# Interface mutations in a minibinder against a DUF882 domain-containing protein

The target was a DUF882 domain-containing protein from Gammaproteobacteria.

Target sequence: MDGLDTQRRRFLLGGAACIVAASLPKAAFALPLASGEPRELAMTSINTGEHLNVCYFNGQKYLEDELKLLNNLCRDHRRNVSTDMDEKLYDQLTAIYQQVGAKNPITMISGYRSPATNEMLRKNGGGQAKKSYHMTGQALDFYIEGVPLADIRNAARSLKAGGVGYYPNSGFVHIDTGPVRTW

Starting binder sequence: QSDQEIIEELQRLQKLMMRRMRRLHMRLQRQGGSQEAAFLYDIFVEHMRQFEELLQRMERELQ

Predicted complex (target, then binder):
């Protein structure tokens, strides 16, 4: 039997949620993730059908090889081009996932958008030149099967870690690592 | 039919369109997909996001 799993379970069950809101008394917010604990993500790309489940932070360091796998999952699928996604974005996703008690993988709708893809979207009447955070690897649009979008929105807003866009009729939430703002 | 009821109807229709297109997209991906099909879906999602923002602006004009 693995005693380390028991310690992680008790930490997650016994008090992490209680500490999250109370441990941030100042406007400078750290994400509500347990110090020294591994961080992992289970994600599916709706555009490619690819699925990834990786531990990208081992409790002390971000794991560059695992971050590269996540960056590839989040790549601009049209151009097959990846970028170094902001690892704080992955930390936001992990915090949201834990807070909403999700059981299914995160389904990514949009991650990195290269300049070439942005140009092509603009030519087809859809392009938003101001989607700079997708173009800089700092934004992700997603949903989680079985989790109300409003719960995802509320969890994301509680982080105070960037922008949060709520699109209940389009069926996703947008997060980014830009200025704290909501819409 | 009031202006607010019209907006709410359009929002409901948008949710239906999203649900249908996601189902179609996921089925095409399971059949092997293509870069073109994936890109067309990406365009659709972007247009739906813009439409949702438009409806939100129209709702504010009714306030």
């Amino acid at each position: 039997m693995d005693g380390l799993d028991t310690q992680r379970r008790r930490f997650l069950l016994g008090g992490a949620a209680c500490i999250v809101a109370a441990s941030l008394p100042k406007a400078a917010f750290a994400l509500p993730l347990a110090s020294g604990e591994p961080r992992e993500l289970a994600m599916t790309s709706i555009n490619t059908g690819e699925h990834l489940n990786v531990c990208y932070f081992n409790g002390q360091k971000y794991l560059e090889d695992e971050l590269k796998l996540l960056n590839n999952l989040c790549r601009d699928h049209r151009r097959n081009v990846s970028t170094d996604m902001d690892e704080k974005l992955y930390d936001q996703l992990t915090a949201i996932y834990q807070q909403v008690g999700a059981k299914n993988p995160i389904t990514m709708i949009s991650g990195y958008r290269s300049p070439a893809t942005n140009e092509m979207l603009r030519k087809n009447g859809g392009g938003q030149a101001k989607k700079s955070y997708h173009m800089t690897g700092q934004a992700l649009d997603f949903y989680i099967e079985g989790v109300p979008l409003a719960d995802i929105r509320n969890a994301a807003r509680s982080l105070k870690a960037g922008g949060v866009g709520y699109y209940p009729n389009s069926g996703f939430v947008h997060i980014d690592t830009g200025p704290v703002r909501t819409w | 039919q009031s202006d607010q009821e019209i907006i709410e109807e359009l929002q409901r229709l948008q949710k239906l369109m999203m649900r249908r297109m996601r189902r179609l997209h996921m089925r095409l991906q399971r059949q092997g997909g293509s870069q073109e099909a994936a890109f067309l879906y990406d365009i659709f999602v972007e247009h739906m996001r813009q439409f949702e923002e438009l409806l939100q602006r129209m709702e504010r004009e009714l306030q």

All structures and effects on binding were computed predictions, and none was measured.

## Helix 1 and the target loops at N47 and N169

Step 1 introduced K15→S into helix 1 of the binder. Following this mutation, predicted binding was essentially unaltered. K15 had rested against target N169, and serine formed a hydrogen bond to the same residue, perhaps offsetting the lost packing. The starting design remained the current lead.

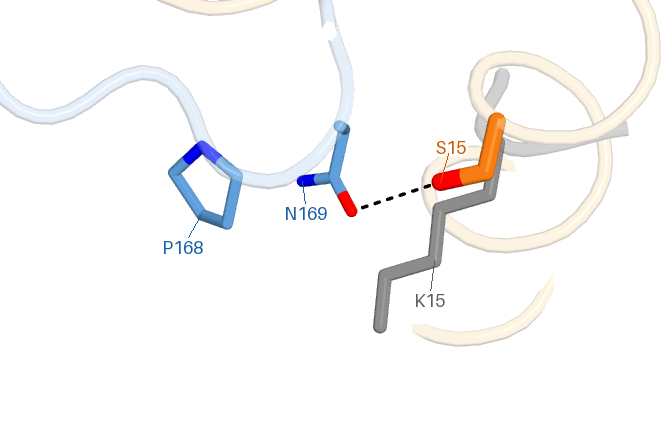
K15→S beside target P168 and N169, with the old side chain gray, the new one orange and target residues blue. Each close-up shows one of several predicted models, with close polar atoms joined by dashes; only those that persist from model to model count as bonds in the text.

Step 2 combined Q11→H and H25→F in helix 1 with E46→N in helix 2. Binding under these mutations was predicted to be severely impaired, and they were discarded. Binder Q11 had contacted target N169, H25 had packed against target I46 and hydrogen-bonded to its backbone, and E46 had met target G126 and Q128. The variant could not be placed reliably, and no single mutation could be blamed.

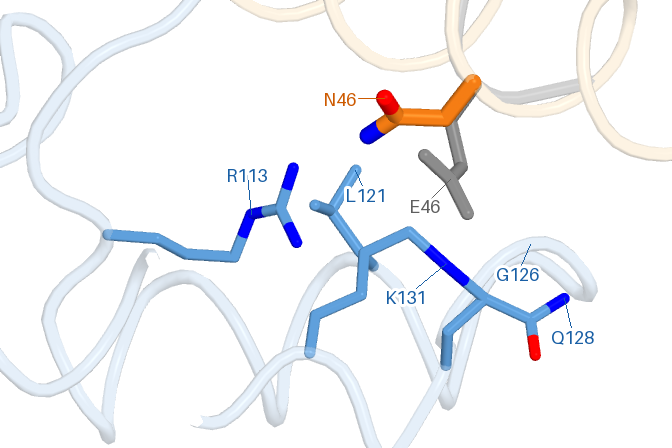
E46→N, overlaid on the earlier pose, near target R113, G126 and Q128.

Step 3 made Q29→A in helix 1. After this mutation, the binder was expected to roughly match the current lead in affinity, and glutamine stayed. Q29 had hydrogen-bonded to the backbone of target N47 and leaned on T48, whereas alanine only grazed N47. Binder H25 also lost its packing against target I46, so these contacts appeared to contribute little in this design.

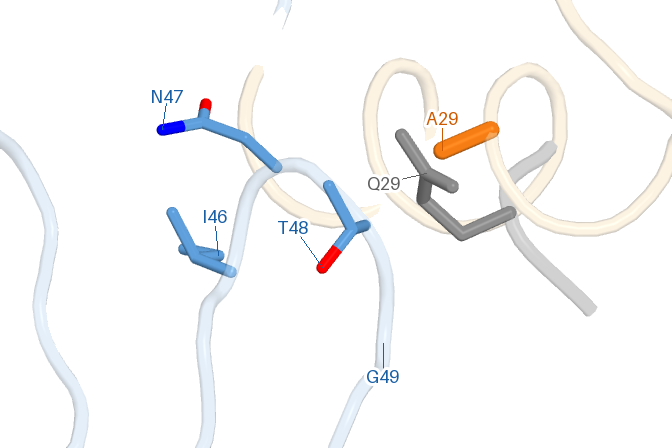
Q29→A beside target I46, N47, T48 and G49.

## Both helices and the surface around target Y167 and S170

Step 4 placed R49→K in helix 2. In this variant, modelled recognition of the target was far poorer than in the current lead, and arginine was retained. R49 had lain against target Y167 and F172, while the lysine variant had no dependable binding mode. Positive charge alone thus seemed insufficient, possibly because arginine's flat guanidinium group better suited these aromatic neighbours.

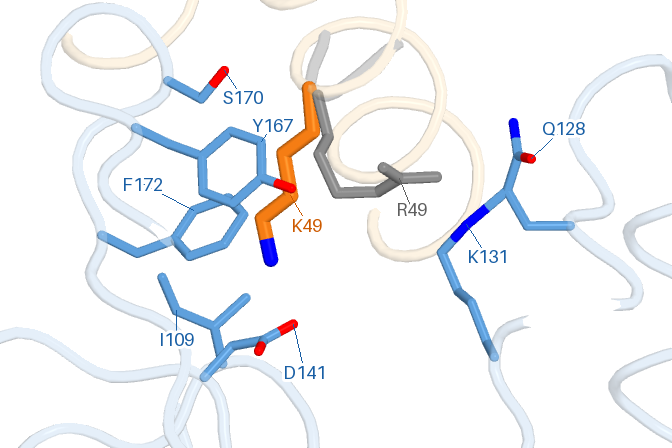
R49→K, overlaid on the earlier pose, near target D141, Y167 and F172.

Step 5 joined Q11→Y and Q29→S in helix 1 to R49→L in helix 2. Their effect was to lower predicted affinity sharply, and none was kept. The original residues had contacted target N169, the N47 loop and the Y167/F172 pair, respectively, but the new contacts were uncertain. The result was consistent with a need for R49, although the other mutations could also have contributed.

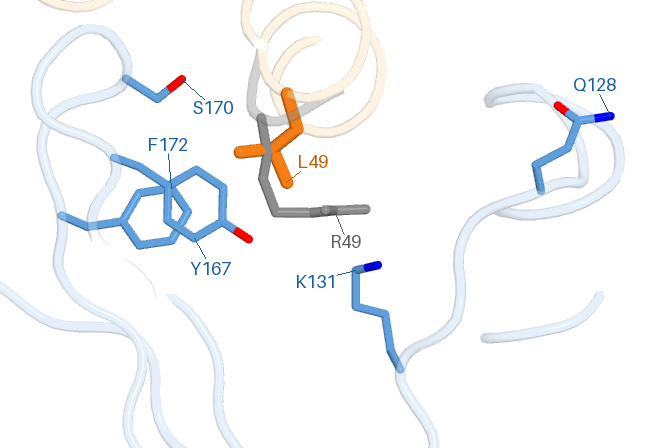
R49→L near target Y167, S170 and F172.

Step 6 comprised Q11→Y and M18→R in helix 1 and Q35→S in helix 2. Following these mutations, computed binding was greatly reduced, and the current lead stood. Binder Q11 and M18 had packed against target N169 and S170, while Q35 had only brushed target H77 and R78. Added bulk or charge beside the N169 loop may have been disruptive, but no trustworthy arrangement emerged to show it.

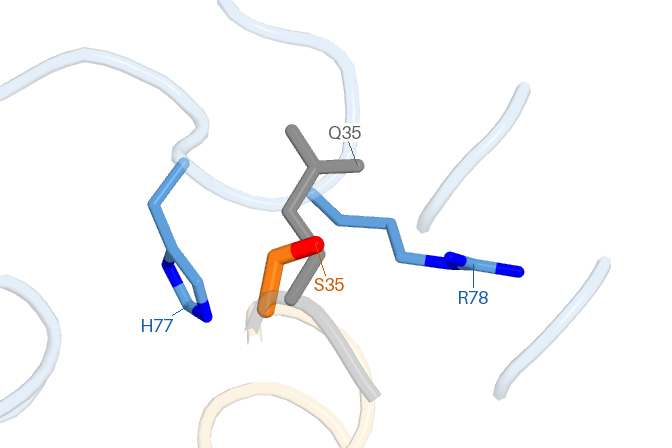
Q35→S, overlaid on the earlier pose, near target H77 and R78.

Step 7 brought together Q14→N in helix 1 and F39→T and Q50→R in helix 2. Binding under this combination was predicted to be much weaker, and it was dropped. Binder Q14 had touched target N169 and hydrogen-bonded to S170, F39 had covered target R78, M120 and L121, and Q50 had hydrogen-bonded to the backbone of target G126. With separate patches altered and the variant's placement uncertain, the cause remained unresolved.

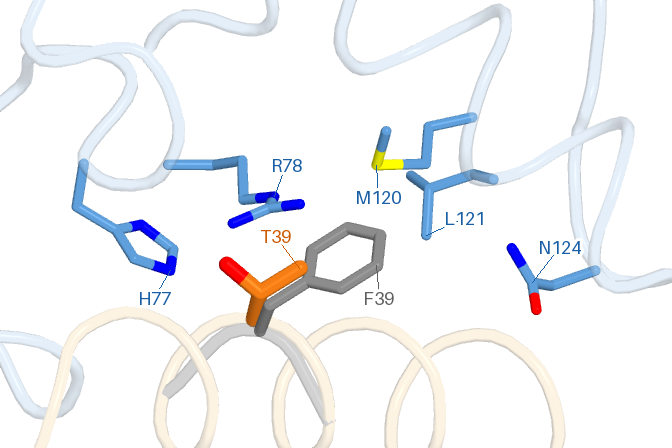
F39→T, overlaid on the earlier pose, near target R78, M120 and L121.

Step 8 made Q11→M alone in helix 1. After this mutation, the binder showed a large loss in predicted affinity relative to the current lead, which was kept. Q11 had sat against target N169, and the variant adopted no reliable orientation. Methionine is similar in length but lacks the amide, suggesting that a polar group suited this spot.

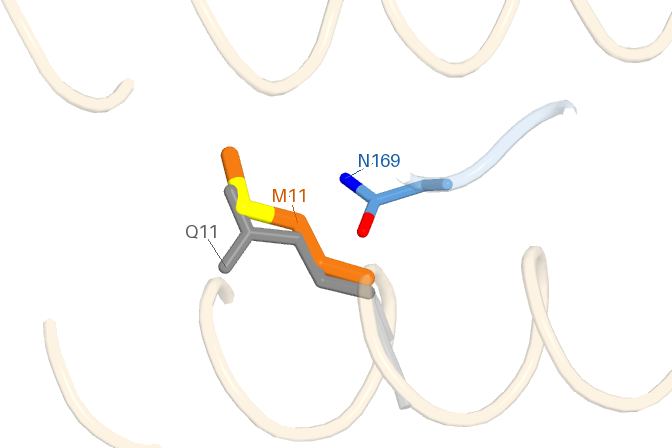
Q11→M, overlaid on the earlier pose, beside target N169.

Step 9 combined R22→Y in helix 1 with M48→L and E52→L in helix 2. In this variant, predicted recognition was much poorer than in the current lead, and the mutations were set aside. Binder R22 had hydrogen-bonded to the backbone of target S170 and G171, M48 through its own backbone to target S170, and E52 to the backbone and side chains of target N169 and S170. Leucine could not have reproduced the side-chain bonds of E52, but the complex was too uncertain to interpret, and no mutation was isolated.

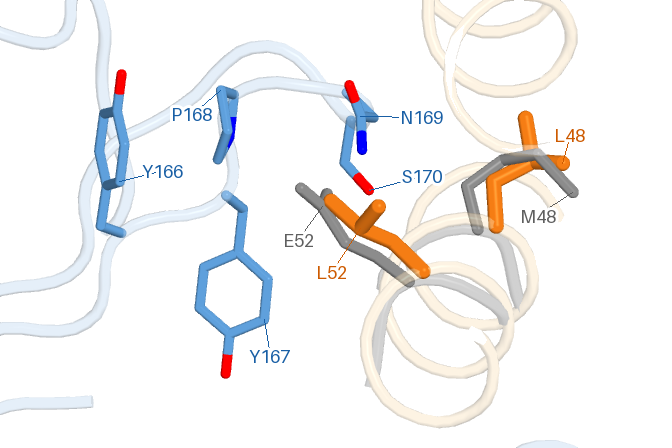
E52→L and M48→L, overlaid on the earlier pose, near target Y167, N169 and S170.

## The helix midsections and the patch at target H77

Step 10 introduced D42→F into helix 2. Its effect was to raise predicted affinity greatly, and this variant became the current lead. Aspartate had scarcely reached target H77 and L121, whereas phenylalanine packed against both and against T117. The gain probably came from replacing a short, charged side chain with a ring able to cover this partly nonpolar patch. It arose even though binder R22 lost its packing against target G171 and binder E46 came close to the like-charged target D141.

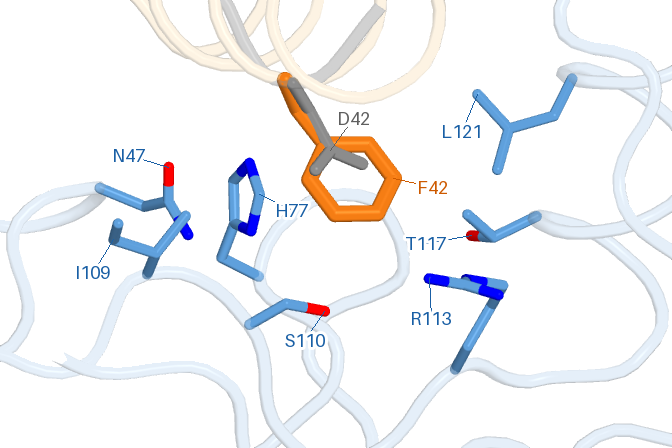
D42→F among target H77, T117 and L121.

Step 11 applied M18→L in helix 1 with A38→S and F42→H in helix 2. Following these mutations, predicted binding was strongly reduced, and none was carried forward. Binder M18 had contacted target S170, A38 had skimmed target N47 and H77, and F42 had occupied its new patch. A smaller, more polar ring may have suited that patch poorly, although the variant's contacts were undefined and the mutations inseparable.

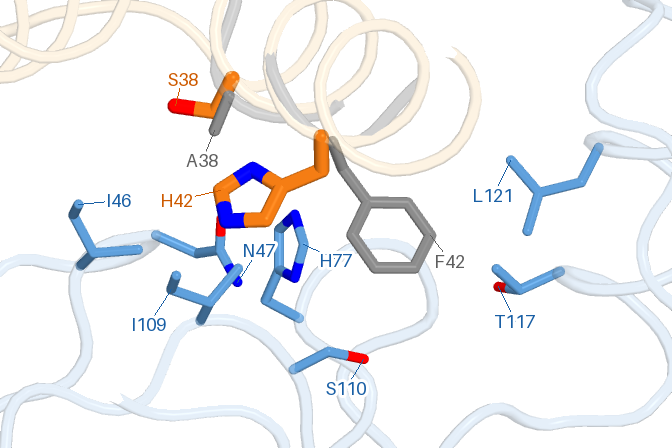
F42→H and A38→S, overlaid on the earlier pose, near target N47, H77, T117 and L121.

Step 12 made L24→R in helix 1. Binding under this mutation was modelled as severely impaired, and leucine stayed. L24 had made no consistent contact with the target, and the variant found no credible placement, so contacts did not explain the result. An effect on the binder's own fold was one possibility.

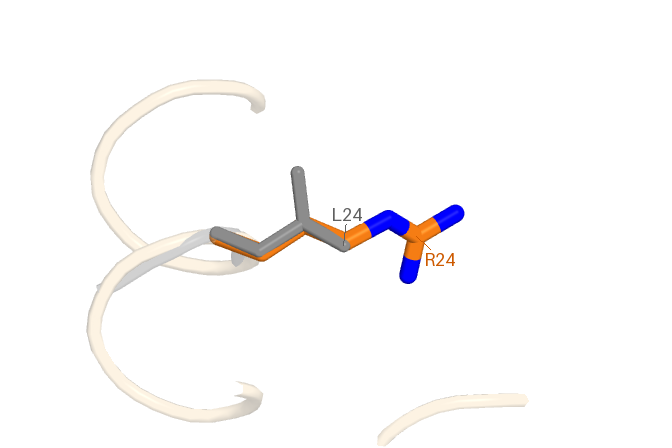
L24→R, overlaid on the earlier pose, with no target residue close enough to draw.

## Side chains facing target N169, I46 and N47

Step 13 placed Q14→H in helix 1. After this mutation, expected affinity was about level with that of the current lead, which was unchanged. Like glutamine, histidine packed against target N169 and hydrogen-bonded to S170, so its polar ring apparently stood in for the amide.

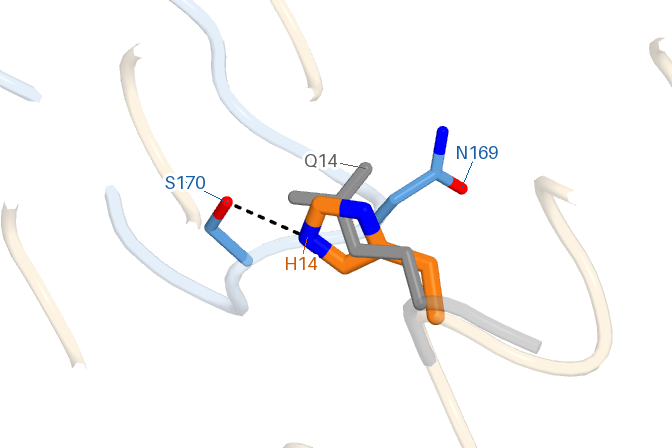
Q14→H beside target N169 and S170.

Step 14 introduced A38→G into helix 2. In this variant, computed recognition was poorer than in the current lead, and alanine was kept. Its light contacts with target N47 and H77 disappeared, as did the packing of binder I43 against target L121. Loss of the methyl group, or glycine's tendency to loosen helices, may have been responsible.

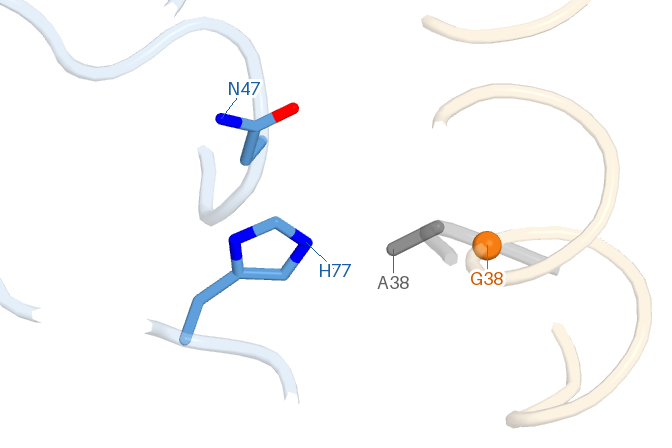
A38→G near target N47 and H77.

Step 15 repeated Q11→M in helix 1, now alongside F42. The mutation lowered predicted affinity and was not adopted. Methionine still lay against target N169, so the contacts offered no clear explanation, although the result again suggested a preference for the amide.

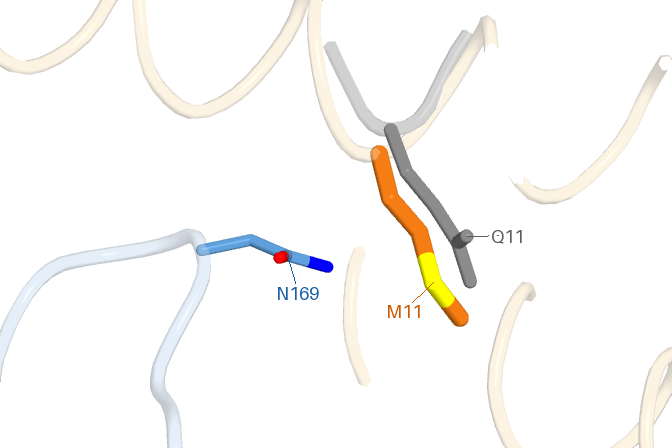
Q11→M beside target N169.

Step 16 made K15→E in helix 1. Following this mutation, modelled binding was reduced, and lysine was retained. Glutamate kept the packing against target N169 and added a hydrogen bond to it, but binder I43 no longer packed against target L121. Because serine had been tolerated in the starting design, the negative charge seemed a likelier cause than the loss of lysine.

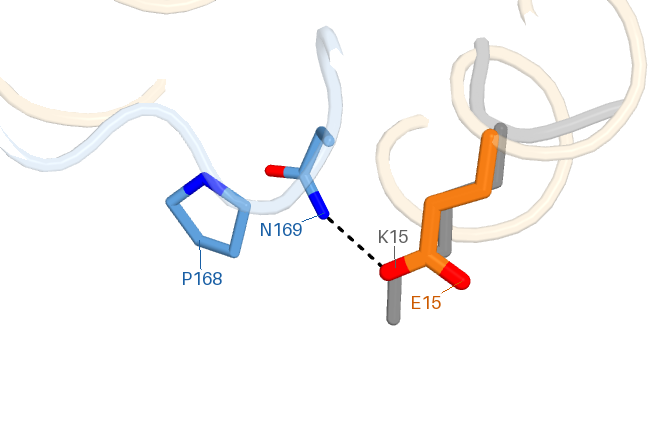
K15→E beside target P168 and N169.

Step 17 combined Q14→H, H25→L and M26→I, all in helix 1. Binding under these mutations was predicted to improve, and the variant became the current lead. H14 preserved the contacts with target N169 and S170. L25 gave up a hydrogen bond to the backbone of target I46 but still packed there, and I26 settled against I46, which methionine had only grazed in the preceding lead.

Elsewhere, binder Q29 exchanged a hydrogen bond to the backbone of target G49 for packing, A38 closed onto target N47, and I43 shifted from target L121 to M120. Since Q14→H alone had been neutral, branched hydrophobic side chains around I46 were the likelier source of the gain, although neither was tested separately.

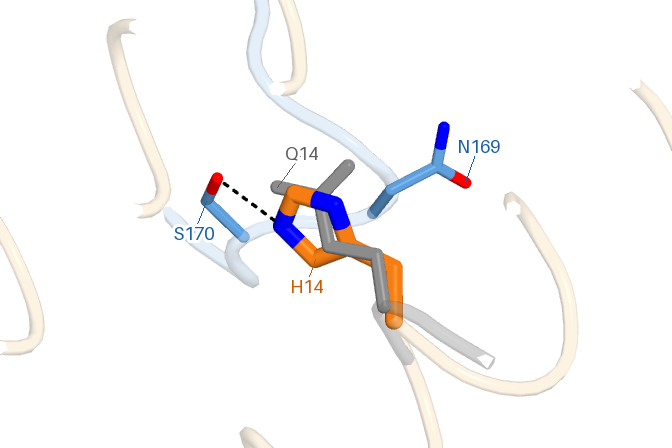
Q14→H with target N169 and S170.

Step 18 comprised Q11→M in helix 1 and A38→G and F39→T in helix 2. After these mutations, predicted affinity fell far below that of the current lead, and they were rejected. M11 still met target N169, but G38 made only glancing contact with target N47 and H77, and T39 kept target R78 while losing M120. Q11→M and A38→G had each been unfavourable alone, so the share due to F39→T was unknown.

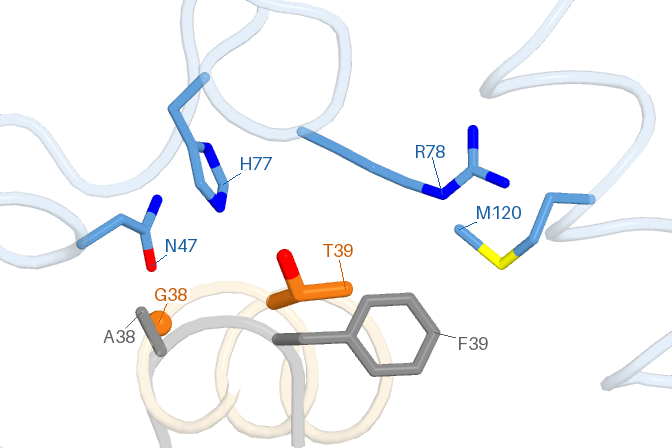
F39→T and A38→G near target N47, H77, R78 and M120.

## The complete interface

The best design came from step 17 and carried Q14→H, H25→L, M26→I and D42→F. Its interface was modelled with confidence, and its predicted binding far exceeded that of the starting design.

Final binder sequence: QSDQEIIEELQRLHKLMMRRMRRLLIRLQRQGGSQEAAFLYFIFVEHMRQFEELLQRMERELQ

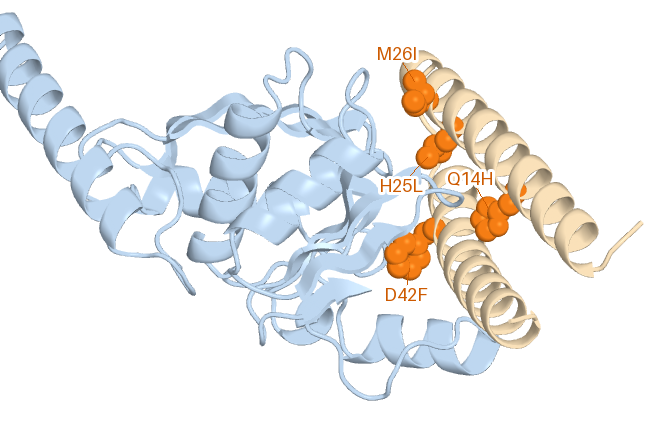
The whole final complex, with the target pale blue, the binder pale orange and side chains that differ from the start as orange spheres.

The predictions most clearly favoured phenylalanine at binder position 42, against target H77, T117 and L121. They also favoured arginine over lysine at 49, where in the final model it packed against target Y167 and F172 and formed a salt bridge with D141. Alanine was preferred to glycine at 38. Branched hydrophobic residues at 25 and 26 against target I46, and phenylalanine at 39 against target R78 and M120, were supported only by combined mutations.

Along the target's N169 and S170 loop, the predictions favoured mostly polar partners: glutamine at binder position 11, glutamine or histidine at 14, and lysine or serine at 15. Binder R22 and E52 supplied hydrogen bonds to the target backbone there, although neither was varied alone. The single mutations to avoid, on these predictions, were Q11→M, K15→E, A38→G, R49→K and L24→R, the last despite leucine's lack of any steady contact with the target.